# Designing a minibinder against an N-acetyltransferase domain protein

The target is an N-acetyltransferase domain-containing protein from Neomicrococcus.

Target sequence: MSDDQFSVHFADHPSRFELRDGDKAIGEARFKDVEVDGQAQRIFYHTVVSEEYGGQGLAGRLAAYALQRAEAENRVVVPVCPYIKAYVAKHPEYQTNSTAAQPRHLELLNSGGK

Starting binder: ELSEEFLKSIIEFLKLQIKYFKKNGSKSPEEIIEQMEDEIKAQARLFSGFSDSEAIKKLIKKFKKKLKQ

In silico complex, binder last:
């Protein structure tokens, strides 16, 4: 709460939540918004935090931010990324707004710049 | 606990990739393996205290064998 050194910001190209130390980008959670069977979904497909910043709980802060934003924006979370998948499994409060990743989600991710 | 939860998430990730690429056939098995290995290594850094363990190496090796069948 009182530690404002780290912040999370939306960025585009690609759509992502970017973790920053001041102005320095040190991690990100990449996502793609899609509609599947009439449901607005947010596919999280890549999460990274710079190695030198490991062990400080920052990946978890990034995941929590990303999951809270999806809920606030009425998007169901689709965790393709192993870290986000594991995070949801460990935090029941996010499980009701999550659905399992399926091959069609990979198809949507791999269709490129469509 | 770190290792178990991470291994579970990696197994599910690999199963999804196998299911997708067997169905669509858009990349060679070698390309798929290389892509997944890089992502798995990147994900390992996110789990603090997790080392490149023999479990991860065995999992990747087992997965490669399944793709070559």
């Amino acid at each position: 709460m009182s530690d404002d050194q780290f912040s999370v910001h939306f960025a585009d190209h690609p759509s992502r939540f970017e973790l920053r130390d001041g102005d320095k980008a040190i991690g990100e959670a990449r996502f793609k918004d899609v509609e599947v069977d009439g449901q607005a979904q947010r596919i999280f497909y890549h999460t990274v935090v710079s190695e030198e910043y490991g062990g400080q709980g920052l990946a978890g802060r990034l995941a929590a931010y990303a999951l809270q934003r999806a809920e606030a924006e009425n998007r169901v979370v689709v965790p393709v990324c192993p870290y986000i998948k594991a995070y949801v499994a460990k935090h029941p409060e996010y499980q009701t707004n999550s659905t399992a990743a399926q091959p069609r989600h990979l198809e949507l991710l791999n269709s490129g710049g469509k | 606990e770190l290792s178990e939860e991470f291994l579970k998430s990696i197994i599910e990730f690999l199963k999804l990739q196998i299911k997708y690429f067997k169905k669509n056939g858009s990349k060679s098995p070698e390309e798929i393996i290389e892509q997944m290995e890089d992502e798995i290594k990147a994900q390992a850094r996110l789990f603090s205290g997790f080392s490149d363990s023999e479990a991860i190496k065995k999992l990747i090796k087992k997965f490669k064998k399944k793709l070559k069948q």

All structures and outcomes below are computed predictions, plausible but untested by experiment.

## Helices 1 and 2 near target L106 and P82

What does F6M/Q17H do to the starting binder? In helix 1, binder F6 has no lasting target contact, and Q17 only grazes target L106.

Prediction: The variant is predicted to bind more tightly and becomes the current lead. Binder H17 rests against target L106, while M6 stays unengaged. The flat histidine ring may cover the leucine better, though neither mutation is tested alone.

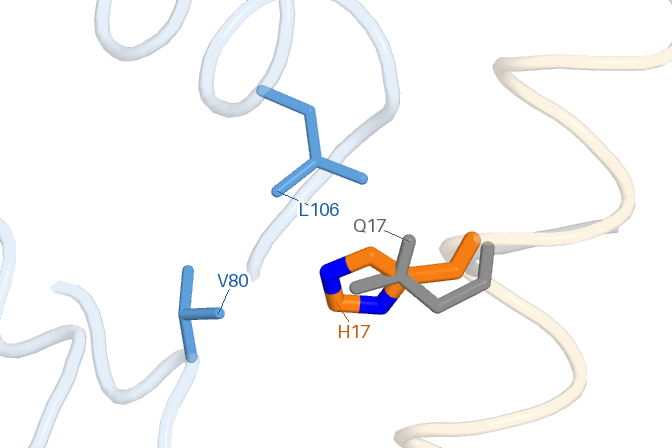
Binder Q17H, with the old side chain in gray, the new one in orange, and target V80 and L106 in blue. These views use one predicted model apiece and draw its polar contacts as dashes; the description keeps to bonds found in a majority of the models.

How does I10W/H17L/E39Q fare? Binder I10 touches target P82, binder H17 meets target L106, and binder E39, in helix 2, hydrogen-bonds to target H46.

Prediction: It is expected to bind far more weakly. Binder W10 still touches target P82, but binder L17 and Q39 largely lose their partners, and binder Q43 loses a hydrogen bond to the target Y83 backbone. Glutamate may suit the target histidine better than a neutral amide, or the bulky tryptophan may shift the binder.

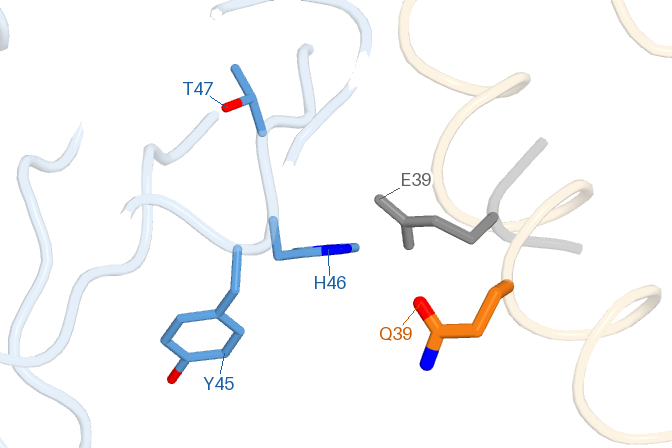
Binder E39Q beside target Y45, H46 and T47.

What follows from K23R/Q43N? Binder K23 skims target E107, while binder Q43 touches target P82 and hydrogen-bonds to the backbones of target T47 and Y83.

Prediction: This pair is predicted to bind more weakly. Binder R23 only brushes target P103. The shorter N43 lies against target P82 and Y83, keeping the Y83 bond but not the one to T47. Either mutation could be responsible.

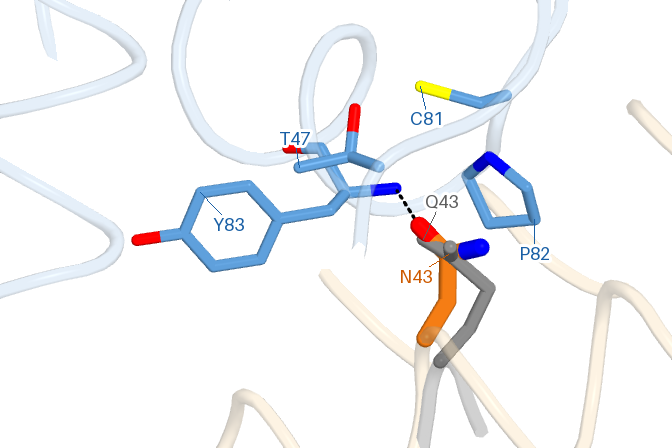
Binder Q43N with target T47, C81, P82 and Y83.

And S9A/Q43N? Binder S9 touches target P82 and A86 and hydrogen-bonds to the A86 backbone. Binder Q43 again starts in contact with target T47, P82 and Y83.

Prediction: This combination is predicted to bind more tightly and becomes the current lead. Binder A9 sits against target P82, K85 and A86, and binder N43 behaves as before. Binder M6 now reaches target P82, and both it and binder E5 meet target A86. Small, helix-favoring alanine may let the helices settle together. Since Q43N appears in both a loss and a gain, its companion mutation probably matters.

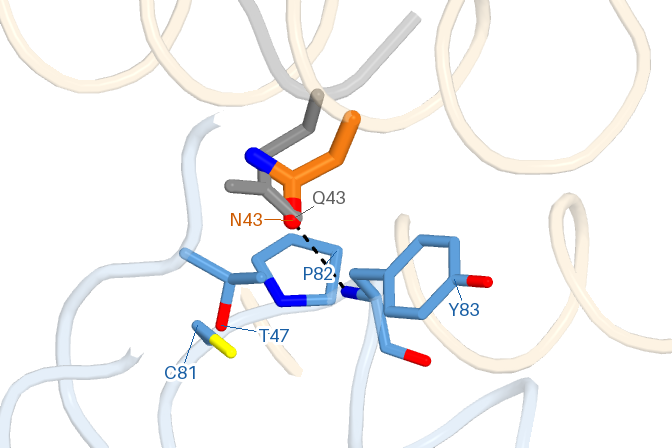
Binder Q43N in this variant, near target T47, C81, P82 and Y83.

## The target surfaces around P103 and Y83

Binder E5 lies along target A86, A89 and K90, and binder L16 nestles among target V80, A101, Q102, P103 and L106. What happens with E5M/L16F?

Prediction: The binder is expected to bind much more weakly, and it cannot be placed reliably on the target. Phenylalanine may be too bulky for the leucine's niche, but there are no dependable contacts to check.

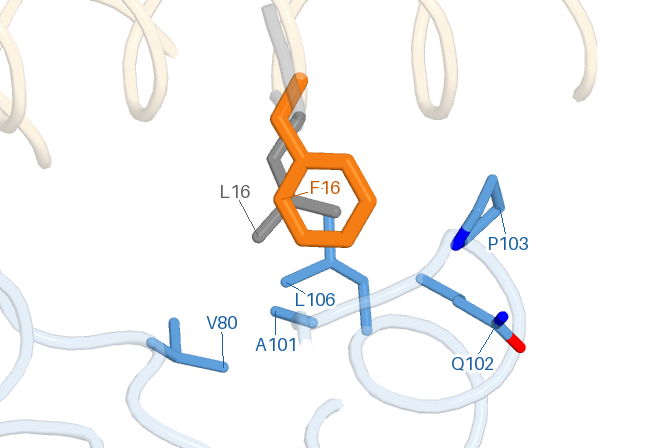
Binder L16F among target V80, A101, Q102, P103 and L106.

What about A9V/L16Y/Y20V? Binder A9 faces target P82, K85 and A86, and binder L16 fills its niche beside target P103. Binder Y20 covers target P103, L106 and E107 and hydrogen-bonds to target N110.

Prediction: This variant is also predicted to bind far more weakly, with no trustworthy bound arrangement. Crowding at binder positions 9 and 16 and removal of the ring at 20 are all possible causes.

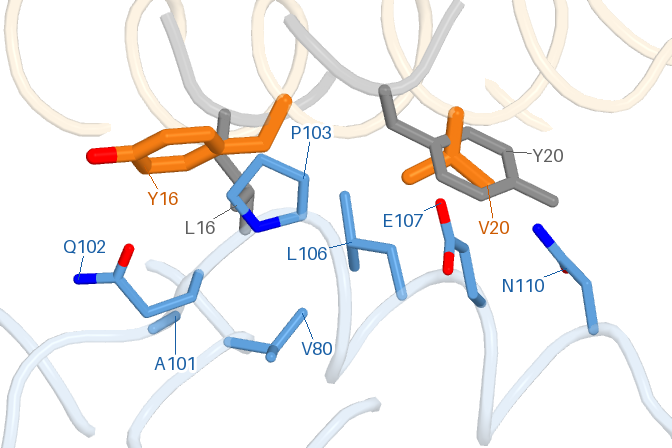
Binder L16Y/Y20V with target V80, A101, Q102, P103, L106, E107 and N110.

How does E5Q/F47Y compare with the current lead? Binder E5 contacts target A86, A89 and K90, while binder F47, in helix 2, leans on target Y83, A86, Y87 and K90.

Prediction: It is modelled to bind more weakly. Binder Q5 barely reaches the glutamate's partners, and binder Y47 retains only target Y83 and K90. Plausibly, neutral glutamine loses attraction to the target lysine, and the added hydroxyl fits poorly into a largely nonpolar patch.

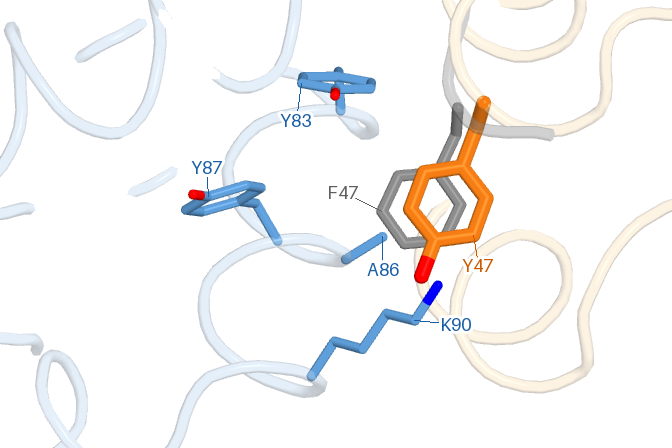
Binder F47Y against target Y83, A86, Y87 and K90.

What is the effect of Y20F/N43I? Binder Y20 hydrogen-bonds to target N110 and binder N43 to the target Y83 backbone, and both mutations remove a polar group.

Prediction: The result is predicted to bind much more weakly. Binder F20 still covers target P103, L106 and E107, and binder I43 touches only target P82. Both hydrogen bonds vanish, and binder F47 leaves target A86 and Y87, suggesting that these polar groups help align the interface.

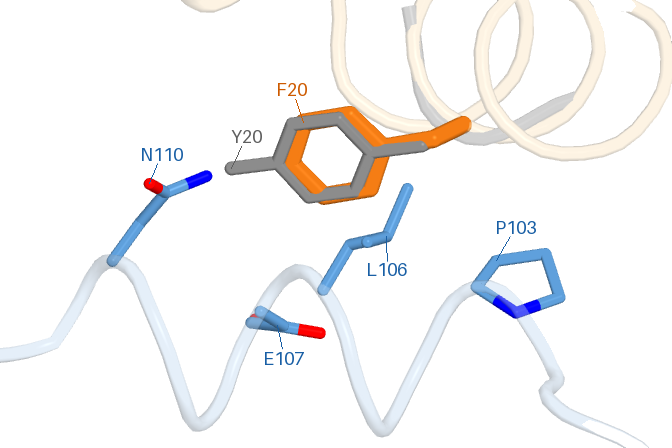
Binder Y20F near target P103, L106, E107 and N110.

Where does L16I/N43H/F47N leave the binder? Its L16 occupies the niche by target P103, its N43 meets target P82 and Y83, and its F47 covers target Y83, A86, Y87 and K90.

Prediction: It is expected to bind far more weakly. Binder I16 keeps only target A101, and binder N47 merely grazes target Y83 and K90. Binder H43 touches target C81, P82 and Y83 without the backbone bond. Isoleucine is the same size as leucine, so shape probably matters at binder position 16.

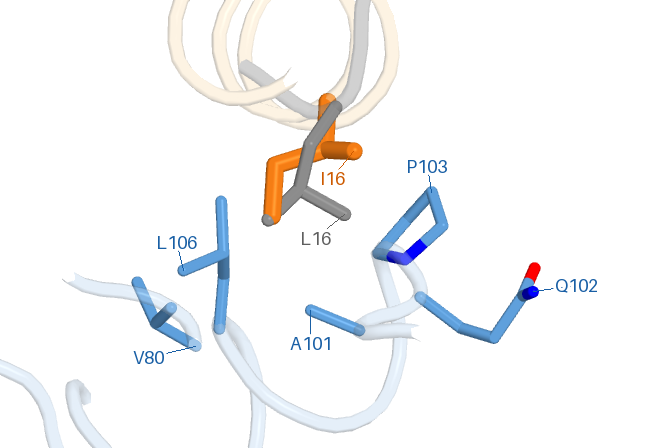
Binder L16I with target V80, A101, Q102, P103 and L106.

How does E5K/Y20L/E39R turn out? Binder E5 contacts target A86, A89 and K90, while binder Y20 and E39 hydrogen-bond to target N110 and H46, respectively.

Prediction: With these mutations, the design is predicted to bind much more weakly. Binder K5 loses target A86, binder L20 keeps the tyrosine's packing but not its hydrogen bond, and binder R39 switches to the target Y45 backbone. The lost polar partners may contribute, as may placing a positive charge near target K90.

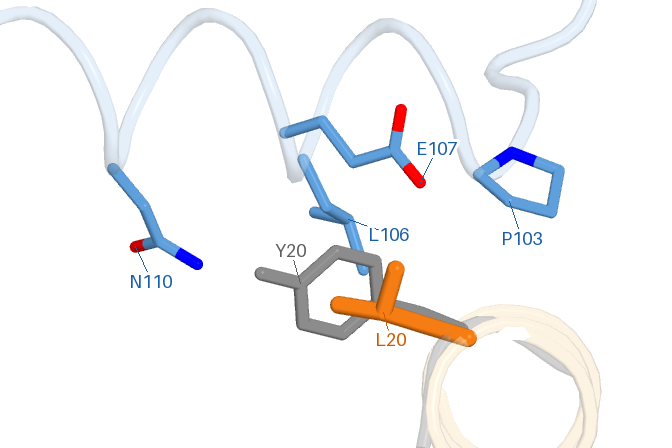
Binder Y20L alongside target P103, L106, E107 and N110.

Binder H17 rests on target L106, and binder F47 spans target Y83, A86, Y87 and K90. What does H17F/F47L do?

Prediction: The variant is computed to bind far more weakly. Binder F17 still meets target L106, but binder L47 makes no persistent contact, and binder E5 slips off target A86 and A89. Leucine probably lacks the reach and flat face that suit the target tyrosines.

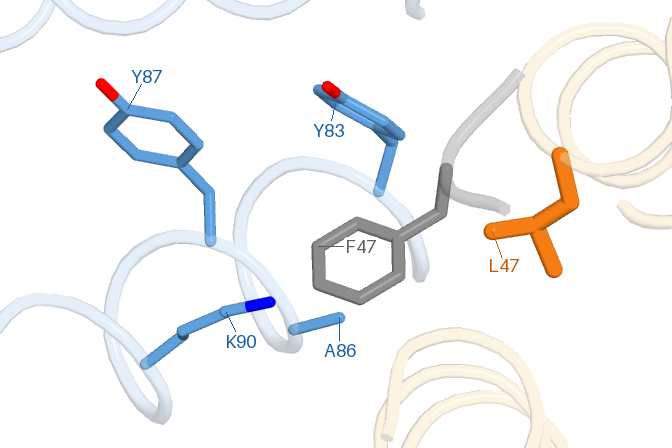
Binder F47L with target Y83, A86, Y87 and K90.

What comes of A9V/Y20F? Binder A9 sits on target P82, K85 and A86, and the hydroxyl of binder Y20 bonds to target N110.

Prediction: Modest as these changes look, the variant is predicted to bind much more weakly. Both residues keep their packing partners, but the hydrogen bond disappears. Binder E5 loses target A86 and A89, and binder M6 loses target P82, so valine may be nudging the start of helix 1 away.

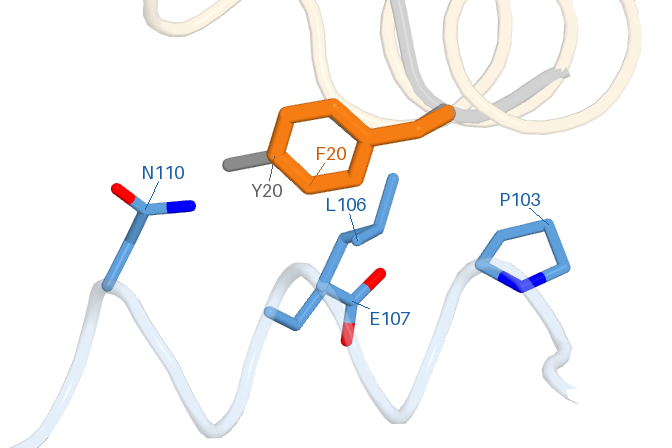
Binder Y20F in this variant, with target P103, L106, E107 and N110.

## Helix 2 and the rim of the interface

How does N43H/S51A/I60T fare? Binder N43 touches target P82 and Y83 and bonds to the Y83 backbone. Binder S51, in a loop, and I60, in helix 3, have no regular target partners.

Prediction: It is expected to bind far more weakly. None of the new residues holds a target contact, and binder F47 loses target A86 and Y87. Histidine may be a poor geometric substitute for the amide, although I60T could also disturb the binder's fold.

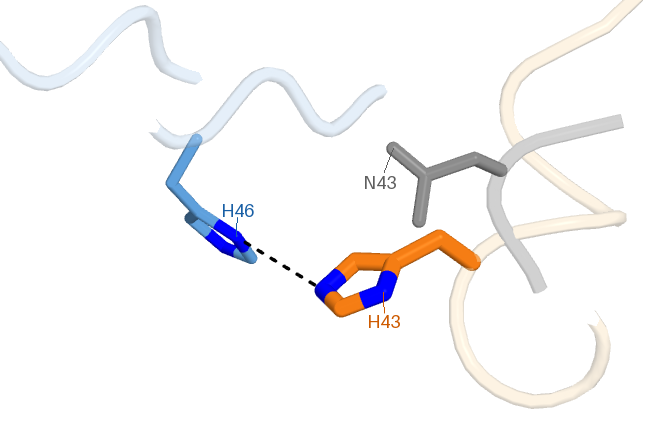
Binder N43H near target H46, with the previous binder superimposed on the new pose.

What happens with E12D/M36L/L46M? Binder E12 just brushes target K85, and binder M36 has no stable target contact. Binder L46 lies against target T47, V48, V49, A59 and Y83.

Prediction: This variant is predicted to bind more tightly and becomes the current lead. Binder D12 presses against target K85 and forms a salt bridge with it. Binder M46 keeps the leucine's partners, and L36 remains unengaged. The shorter acid may position its charge better, but the other mutations could share the credit.

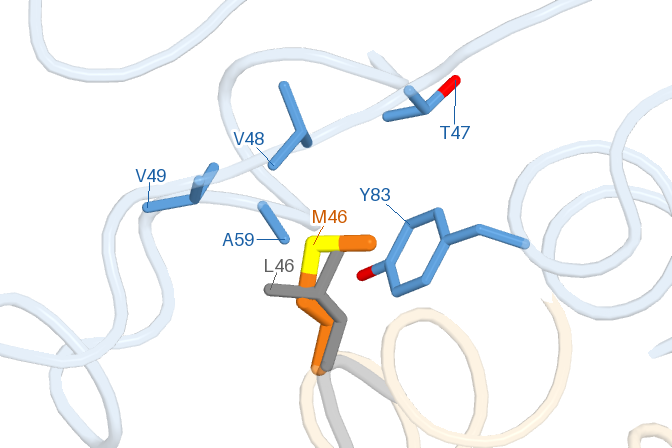
Binder L46M with target T47, V48, V49, A59 and Y83.

In the current lead, binder K23 forms a salt bridge with target E107, while binder loop residue S53 has no consistent target partner. What does K23R/S53A do?

Prediction: The pair is modelled to bind much more weakly. Binder R23 trades the salt bridge for contact with target P103, and binder A53 stays unengaged. Binder N43 loses target P82, and binder F47 loses target A86 and Y87. The mutated residues' contacts do not explain these distant losses.

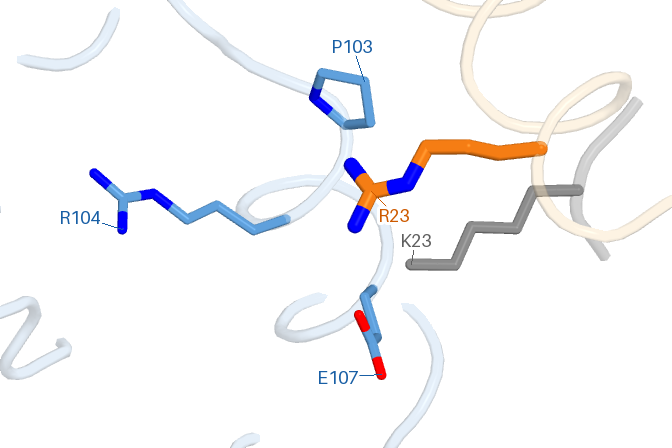
Binder K23R beside target P103, R104 and E107.

And K19E/K23R/E34D? Binder K19 touches target P103, binder K23 pairs with target E107, and binder E34, in helix 2, has no lasting target contact.

Prediction: The variant is predicted to bind about as tightly as the current lead, which is retained. Binder E19 and R23 both touch target P103, and binder D34 finds no partner. The salt bridge is again absent, so either it is dispensable or the accompanying mutations compensate.

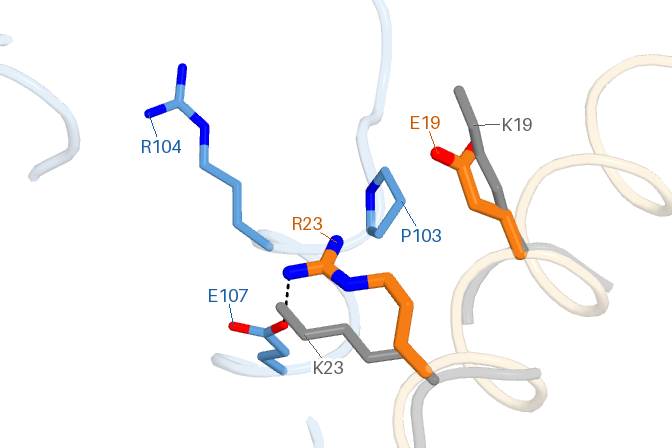
Binder K19E/K23R near target P103, R104 and E107.

## The whole interface

The best design carries F6M/S9A/E12D/Q17H/M36L/Q43N/L46M. It is predicted to bind far more tightly than the starting binder, with a confidently modelled interface.

Final binder: ELSEEMLKAIIDFLKLHIKYFKKNGSKSPEEIIEQLEDEIKANARMFSGFSDSEAIKKLIKKFKKKLKQ

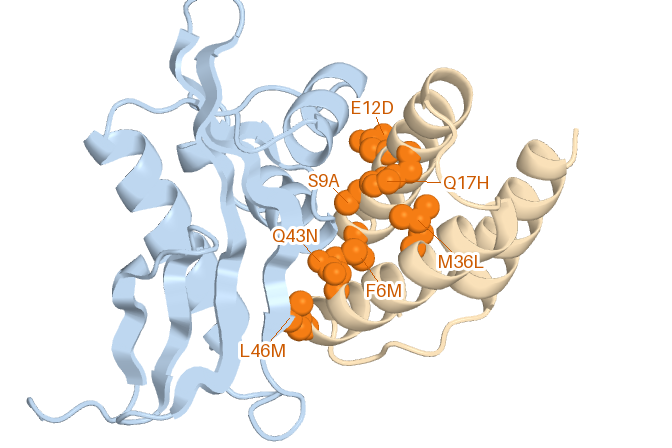
The final complex, with the target in pale blue, the binder in pale orange, and side chains changed from the start as orange spheres.

Because mutations always come in groups, the preferences at individual positions are inferences. On binder helix 1, the predictions favor small A9 and nonpolar M6 and F13 around target P82, with acidic E5 and D12 facing target K90 and K85. Farther along, they favor binder L16 in the niche by target P103, binder H17 on target L106, and binder Y20 with its hydroxyl reaching target N110.

On binder helix 2, they favor acidic E39 for target H46, an amide at 43 for the target Y83 backbone, and basic R45 for target E51. Methionine or leucine at 46 suits the target T47–V49 strand, and phenylalanine at 47 suits target Y83 and Y87.

The predictions disfavor variants with valine at binder position 9, aromatic or beta-branched residues at 16, loss of the acids at 5 or 39, histidine or isoleucine at 43, or any of the tested replacements for Y20 and F47.